The target is a PilZ domain-containing protein from Betaproteobacteria. Its site comprises an extended stretch near the N terminus, a strand surface with both hydrophobic and charged side chains, and the adjoining loops and helix edge.

Target sequence: MVNYNKDIPAKMMALQLKDPTLLYNCYMPFLEHGGLFVPTEDVFSLGEDILLAVEIADYPKRFLPTKVVWINPARTSAHRPKGVGLAFSEHESCLQAKTLIEGELGPKLRSDRVTFTL

Starting antibody Fv: VH: QVQLQQSGPRLVRPSQTLSLTCAISGDLSEDDVYIWSWIRQSPSRGLEWLGRTFFEDDPRNDYAVSVKSRITVNPDTSRNQFTLQLNSVTPEDTALYYCARIHWSESENGNFPFDYWGQGTLVTVSS VL: QSALTQPASVSGSPGQSITISCTGTSSDVGRYKNVNWYQQHPDKAPKVLLYEVSKRASGVSSRFSGSKSGNTASLTISGLQAEDQADYHCSSVREYFLIVFGGGTKLTVL

Structure prediction before any mutation:
């Protein structure tokens, strides 16, 4: 649930996804425009706007306007770290990032192996 | 210390392209994010943000809706500078043009002020 | 027209307090903490005065304070001094982290 009655800070986060296993674990393909889970100890609220500076494989750094749509408030297992799920927006940078990630994952995109989120 | 030094012509004829350059000097942290913008100021509209670049090889700069069809902001990493190109100018584009910086770091996340500004360039669009 | 609305001018006498308003919408001032104030003296570039609604930039006097309620941010200058005579600009953030400014306010110290 997004609380539109609270002031929301516009924040930046960074995520480096050069490791293919980390890329797989962080990608959230089930969101309308895709998304990325960012492991973090920082506290967030649903609906916060995050400018995500991400490095995907060997591609240049990208700056993605995202929104917090999911929170894992505590590590529940070795494969479920604390952090936040960030939904990609319709912004051109997000559309391009989705394409790049899905290209890098290839057949892994359809894998049923657990990720950090599902 | 960071300095932003502007250059470019002060008079442009209607329908031509306005071109300005902002040269960046001083120390920047490789771990931080810097966002480089063009802003203009006129008596009738005050300050107006025009667009920005992240100075990366990413082609996805952001532009204000009011100028999006006419503007290009080009980073030049080899010369440590960035440029403004505004096409098809009219007298309504007469303004004092500034380049300016936003600095984001993880330790001060949430801070979005323009902390360094160029000296300003008054551009007159006139026949 | 500017994206955010400020009064064109305000005035006050030395020692008084004055307030400058900056009115936006629920999509900018009403949504985001990223509301900044800039002071601009004649023939100078703007310089940051307040950021995140109420945080003072380094070296800025505690006479300058900020607040916001709903879609309106306010800059208050207490103990008005002659050197406070300047233009004051507000800014906010919109979706996709786009920047918007107010039209500016000329403060005259009488």
């Amino acid at each position: 649930m997004v609380n539109y009655n609270k002031d929301i800070p516009a924040k930046m986060m960074a995520l480096q996804l050069k490791d293919p296993t980390l890329l797989y674990n962080c990608y959230m393909p089930f969101l309308e425009h895709g998304g990325l889970f960012v492991p973090t100890e920082d506290v967030f609220s649903l609906g916060e706007d995050i400018l995500l500076a991400v490095e995907i494989a060997d591609y240049p750094k990208r700056f993605l306007p995202t929104k917090v749509v999911w929170i894992n408030p505590a590590r529940t297992s070795a494969h479920r770290p604390k952090g936040v799920g960030l939904a990609f927006s319709e912004h051109e940078s997000c559309l391009q990032a989705k394409t790049l990630i899905e290209g890098e994952l290839g057949p892994k995109l359809r894998s049923d192996r657990v990720t950090f989120t599902l | 210390q960071v300095q932003l030094q502007q250059s470019g012509p002060r008079l442009v004829r209607p329908s031509q392209t306005l071109s300005l350059t902002c040269a960046i000097s001083g120390d920047l942290s490789e771990d931080d994010v810097y966002i480089w913008s063009w802003i203009r100021q006129s008596p009738s509209r005050g300050l107006e943000w025009l667009g920005r670049t992240f100075f990366e090889d990413d082609p996805r700069n952001d532009y204000a809706v009011s100028v999006k069809s006419r503007i290009t902001v080009n980073p030049d990493t080899s010369r440590n500078q960035f440029t403004l190109q505004l096409n098809s100018v009219t007298p309504e584009d007469t303004a004092l043009y500034y380049c300016a910086r936003i600095h984001w770091s993880e330790s001060e996340n949430g801070n979005f002020p323009f902390d360094y500004w160029g000296q300003g360039t008054l551009v007159t669009v006139s026949s | 027209q500017s994206a955010l609305t400020q009064p064109a001018s305000v005035s006050g006498s030395p020692g008084q307090s004055i307030t400058i308003s900056c009115t936006g919408t629920s999509s900018d001032v009403g949504r985001y903490k990223n509301v900044n104030w800039y002071q601009q003296h004649p023939d100078k570039a703007p310089k940051v005065l307040l950021y995140e609604v109420s945080k003072r930039a380094s070296g800025v006097s505690s006479r300058f304070s900020g607040s916001k309620s709903g879609n309106t941010a306010s800059l208050t200058i207490s103990g008005l001094q002659a050197e406070d005579q300047a233009d004051y600009h507000c800014s906010s953030v919109r979706e996709y982290f786009l920047i918007v400014f107010g039209g500016g306010t000329k403060l005259t110290v009488l």

Numbering is sequential along each chain and follows no antibody scheme. Binder residues are labelled heavy or light. All structures and binding effects described here are computed predictions, and none is an experimental measurement.

The first mutant swaps D to G at heavy position 58, in CDR-H2, where the aspartate forms a salt bridge with target R62. As far as predicted binding goes, the swap is detrimental, and the starting design is retained. The complex cannot be modelled reliably, but glycine removes the charge and probably loosens the loop.

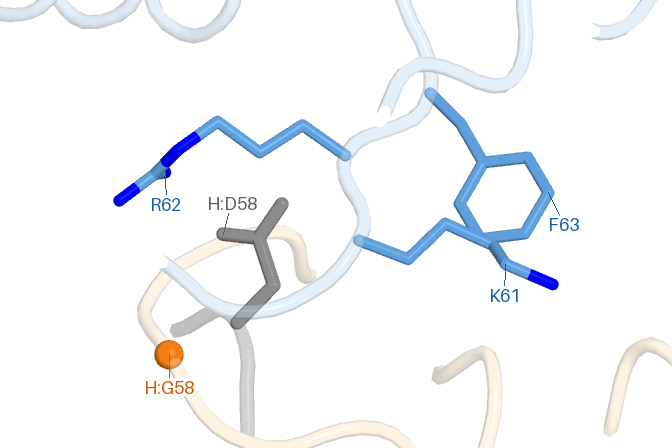
D to G at heavy position 58 near target K61, R62 and F63, with the old side chain gray, the new one orange and target residues blue. Only one of the repeated predictions is pictured each time, with dashes for its possible hydrogen bonds; only those that persist from model to model count as bonds in the text.

The next swap is R to Q at heavy position 60, also in CDR-H2. The arginine rests against target E92, S93 and Q96, close to the positive charge of target R62. The predicted verdict is a large gain, and this mutant becomes the best design so far. Heavy Q60 lies against target F63 and hydrogen bonds to its backbone, while heavy D58 adds a backbone hydrogen bond to target R62. The neutral amide probably relieves charge repulsion while pairing with the strand.

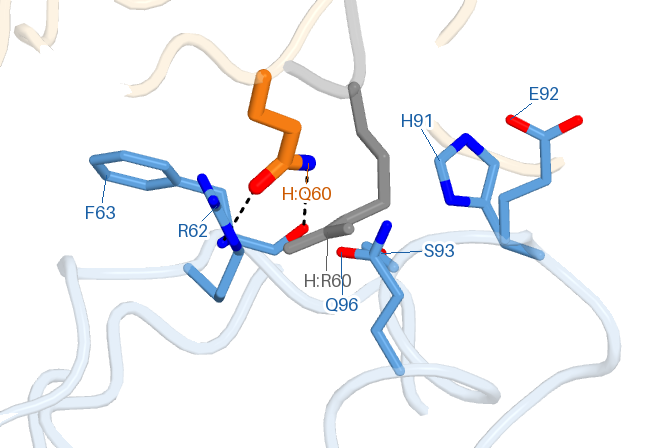
R to Q at heavy position 60, with target R62, F63, E92, S93 and Q96.

Swapping Q to F at heavy position 60 replaces that amide, bonded to target F63, with an aromatic ring. Modelled binding gets much worse, so glutamine stays. The ring contacts target S93 and Q96 instead, and heavy D58 loses its backbone bond, although heavy F112 gains contact with target A10. Neutrality alone seems insufficient here without a side chain that can hydrogen bond to the strand.

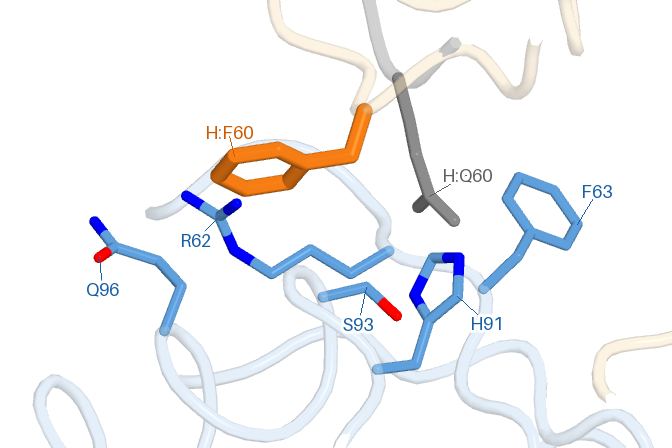
Q to F at heavy position 60, with target R62, F63, S93 and Q96.

In CDR-L3, F to I at light position 97 alters a residue seated among target A10, D49, I50, L51 and P65. The swap is predicted to be strongly detrimental to binding and is dropped. No dependable bound structure emerges. The smaller, branched isoleucine is still hydrophobic, but presumably cannot cover this patch as a flat ring does.

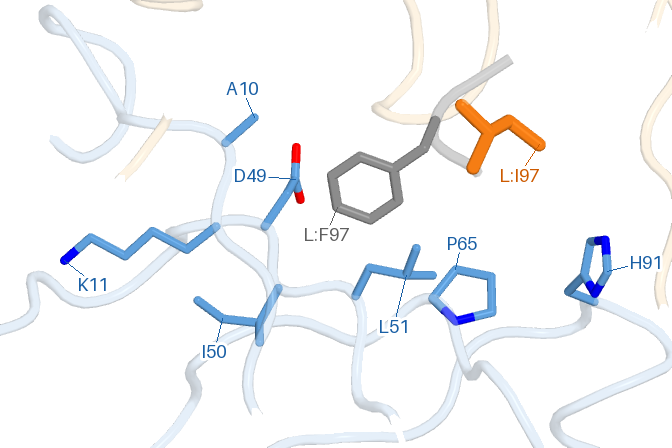
F to I at light position 97, with target A10, D49, I50, L51 and P65.

A triple mutant combines D to Q at heavy position 58, Q to W at heavy position 60 and Y to N at light position 32, in CDR-L1. The aspartate engages target P60 and R62, the glutamine target F63, and the tyrosine target A10 and D49, hydrogen bonding to the latter. The computed verdict is a large loss, and none of the swaps is kept. The binder's placement is uncertain. Three sets of polar contacts are disturbed together, so no single swap can be blamed.

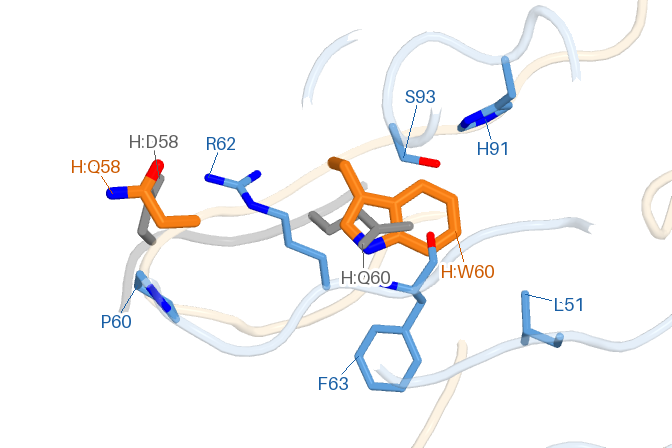
Q to W at heavy position 60 and D to Q at heavy position 58, with target P60, R62 and F63.

The swap of F to T at heavy position 54 concerns a CDR-H2 ring lying against target L51 and F63. Predicted binding gets much worse, and phenylalanine is retained. Threonine reaches only target F63, which heavy I35 now also touches, and heavy N109 loses its hydrogen bond to the target M12 backbone. A small polar residue probably covers too little of this hydrophobic surface.

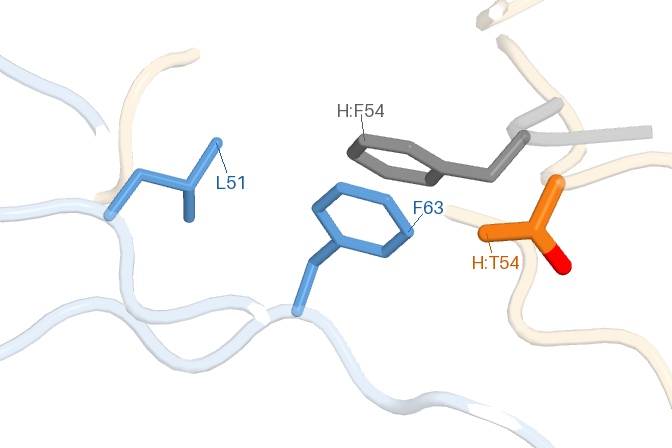
F to T at heavy position 54, with target L51 and F63.

Next is D to P at heavy position 58, where the aspartate touches target P60 and holds target R62 through both a salt bridge and a backbone hydrogen bond. For modelled binding, the swap is beneficial, and it is carried forward. Proline gives up the salt bridge but keeps the other two interactions. Elsewhere, heavy E56 gains contact with target F63, and light R31 loses a backbone bond to target I8. Proline's restricted backbone may hold the loop in a suitable shape, outweighing the lost charge pair, which would also fit the result with flexible glycine.

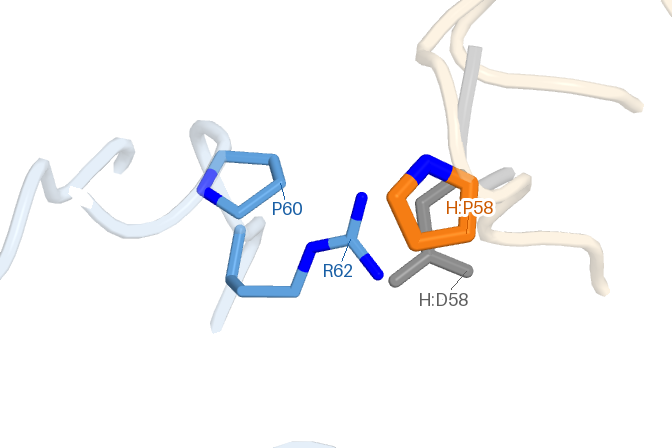
D to P at heavy position 58, with target P60 and R62.

Another mutant joins F to Y at heavy position 54, G to R at heavy position 110 and Y to N at light position 96. The phenylalanine contacts target L51 and F63, the CDR-H3 glycine grazes target A10, and the CDR-L3 tyrosine spans target P65, S89 and H91. The predicted verdict is a loss, leaving the best design so far unchanged. Heavy Y54 keeps only target F63, light N96 keeps only target H91, and heavy R110 finds no lasting partner. Heavy E56 also leaves target F63. Reduced packing may contribute, but the three effects are not separated.

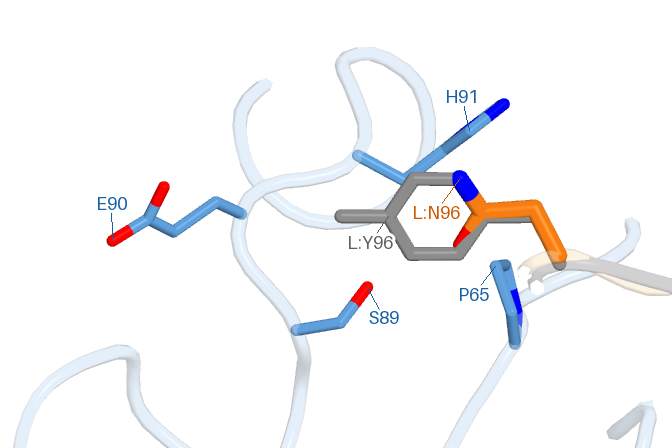
Y to N at light position 96, with target P65, S89 and H91.

Three acidic swaps then enter the heavy chain: P to D at position 58, Q to E at position 60 and S to D at position 105. The proline and glutamine engage target P60, R62 and F63, whereas the CDR-H3 serine has no stable contact. Computed binding gets much worse, and the set is discarded. Heavy D58 only brushes target R62, the other two acids make no persistent contact, and heavy E56 loses target F63. Added negative charge apparently cannot replace the hydrogen bonds, and the clustered CDR-H2 acids may repel one another.

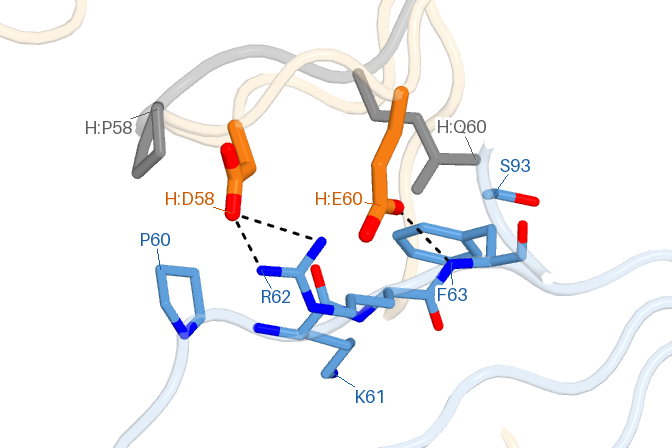
Q to E at heavy position 60 and P to D at heavy position 58, with target P60, K61, R62 and F63.

On its own, Y to N at light position 96 replaces the ring that spans target P65, S89 and H91. In terms of predicted binding, this is detrimental, and the mutant is set aside. Asparagine still touches target P65 and H91 but no longer reaches S89, suggesting that the larger side chain supplies useful packing in this background.

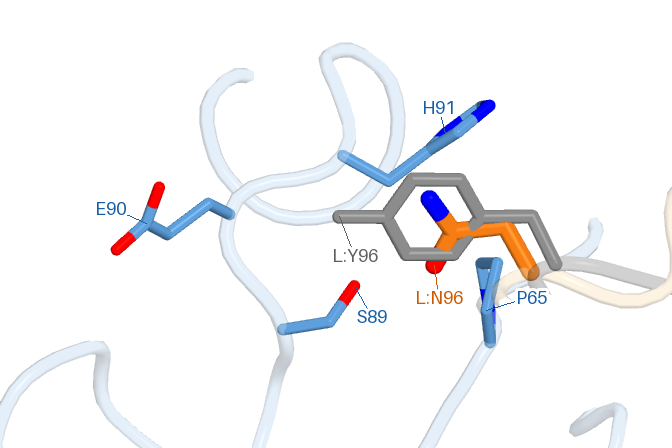
Y to N at light position 96, with target P65, S89, E90 and H91.

The swap of P to Y at heavy position 58 changes the residue that touches target P60 and makes a backbone bond to target R62. The modelled verdict is a large loss, so proline remains. Tyrosine contacts both residues and hydrogen bonds to target Q96, but the backbone bond disappears and light F97 loses target P65. A bulky residue without proline's restraint probably shifts how the binder sits.

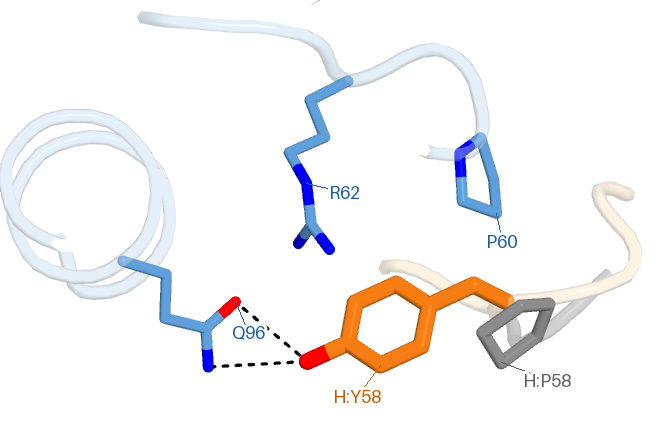
P to Y at heavy position 58, with target P60, R62 and Q96.

The following mutant carries F to Y at heavy position 54, P to V at heavy position 113 and Y to N at light position 96. Beforehand, heavy F54 contacts target L51 and F63, light Y96 contacts target P65, S89 and H91, and heavy P113, in CDR-H3, has no consistent target partner. Predicted binding gets better, and all three swaps enter the best design so far.

Heavy Y54 touches only target F63, light N96 touches only target H91, and heavy V113 makes no stable contact. Elsewhere, heavy W104 gains a hydrogen bond to the target M12 backbone, and heavy I35 settles against the same methionine. Heavy E56 moves from target F63 to K61, and heavy D62 loses its hydrogen bond to target H91. Since the other two swaps also appear in a losing triple, valine may help indirectly by reshaping CDR-H3, although no mutant tests it alone.

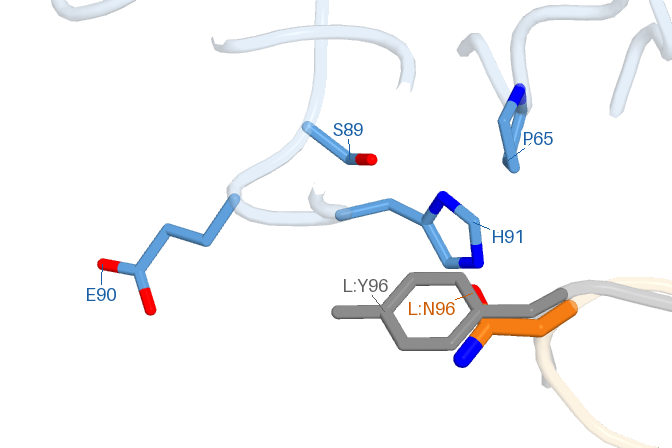
Y to N at light position 96, beside target P65, S89 and H91.

In the light chain, N to F at position 34 is combined with V to W at position 93 and F to N at position 97. The CDR-L1 asparagine contacts target P9 and bonds to the target A10 backbone, the CDR-L3 valine skims A10, and the phenylalanine covers the patch around target L51. The combination is expected to be strongly detrimental to binding and is not kept. With no trustworthy model of the complex, crowding near target A10, a lost hydrogen bond and lost aromatic packing are all possible causes.

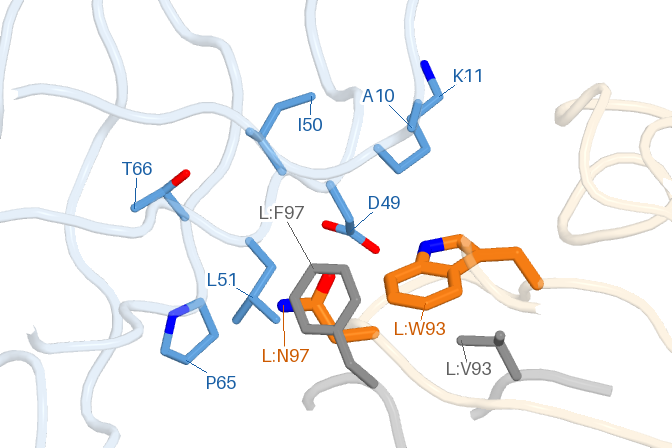
F to N at light position 97 and V to W at light position 93, with target A10, D49, L51 and P65.

A further mutant has P to Q at heavy position 58, F to W at heavy position 112 and F to I at light position 97. Heavy P58 engages target P60 and R62, heavy F112 in CDR-H3 covers target A10, M12 and L51, and light F97 fills the adjoining patch. The predicted verdict is a large loss, and the swaps are dropped. The new contacts cannot be assigned with confidence. The light-chain swap is already costly alone in an earlier background, so the result says little about the other two.

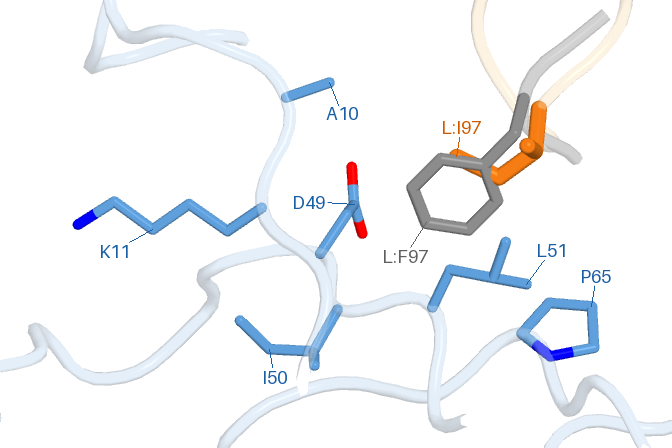
F to I at light position 97, beside target A10, D49, I50, L51 and P65.

The swap of E to T at heavy position 56 changes a CDR-H2 residue resting against target K61. Modelled binding stays about where it was, and glutamate is retained. Threonine makes the same contact, which suggests that negative charge adds little here.

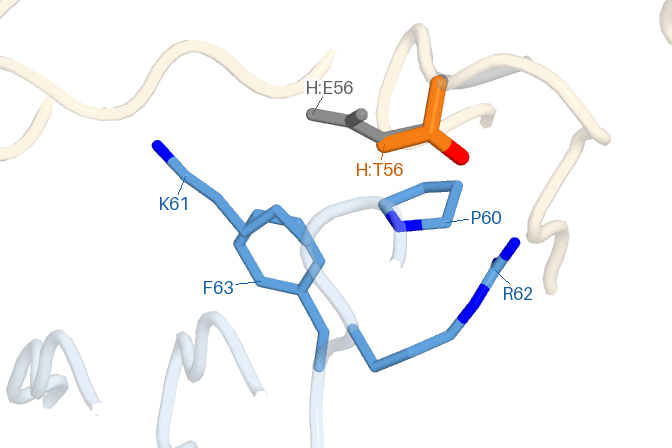
E to T at heavy position 56, with target P60, K61, R62 and F63.

The best design overall differs from the start by heavy Y54, P58, Q60 and V113 and light N96. It is predicted to bind far better than the starting design, and its interface is modelled with confidence.

Final sequence: VH: QVQLQQSGPRLVRPSQTLSLTCAISGDLSEDDVYIWSWIRQSPSRGLEWLGRTYFEDPPQNDYAVSVKSRITVNPDTSRNQFTLQLNSVTPEDTALYYCARIHWSESENGNFVFDYWGQGTLVTVSS VL: QSALTQPASVSGSPGQSITISCTGTSSDVGRYKNVNWYQQHPDKAPKVLLYEVSKRASGVSSRFSGSKSGNTASLTISGLQAEDQADYHCSSVRENFLIVFGGGTKLTVL

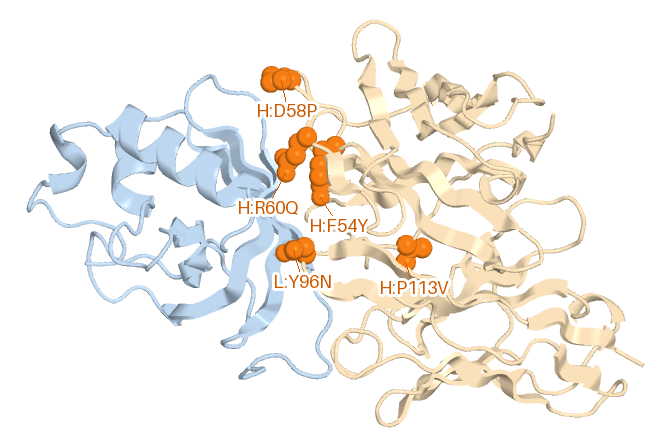
The whole final complex, with the target pale blue, the binder pale orange and side chains that differ from the start as orange spheres.

The predictions favor a CDR-H2 that fits closely along target P60 to F63, with proline at heavy position 58, a neutral, hydrogen-bonding glutamine at heavy position 60 and an aromatic ring at heavy position 54. Heavy position 56 accepts either glutamate or threonine. Light position 97 favors phenylalanine over the largely hydrophobic patch around target L51, with heavy F112 and W104 extending aromatic coverage to target M12. Light K33, N34 and K68 hold target D7 to A10, and light R31 and Y32 pair with target D49, although none of these polar contacts is tested singly. Heavy Y54, heavy V113 and light N96 are supported only as a set. The predictions argue against charged or aromatic residues at heavy position 60, glycine or tyrosine at heavy position 58, and smaller side chains in place of the rings at heavy position 54 and light position 97.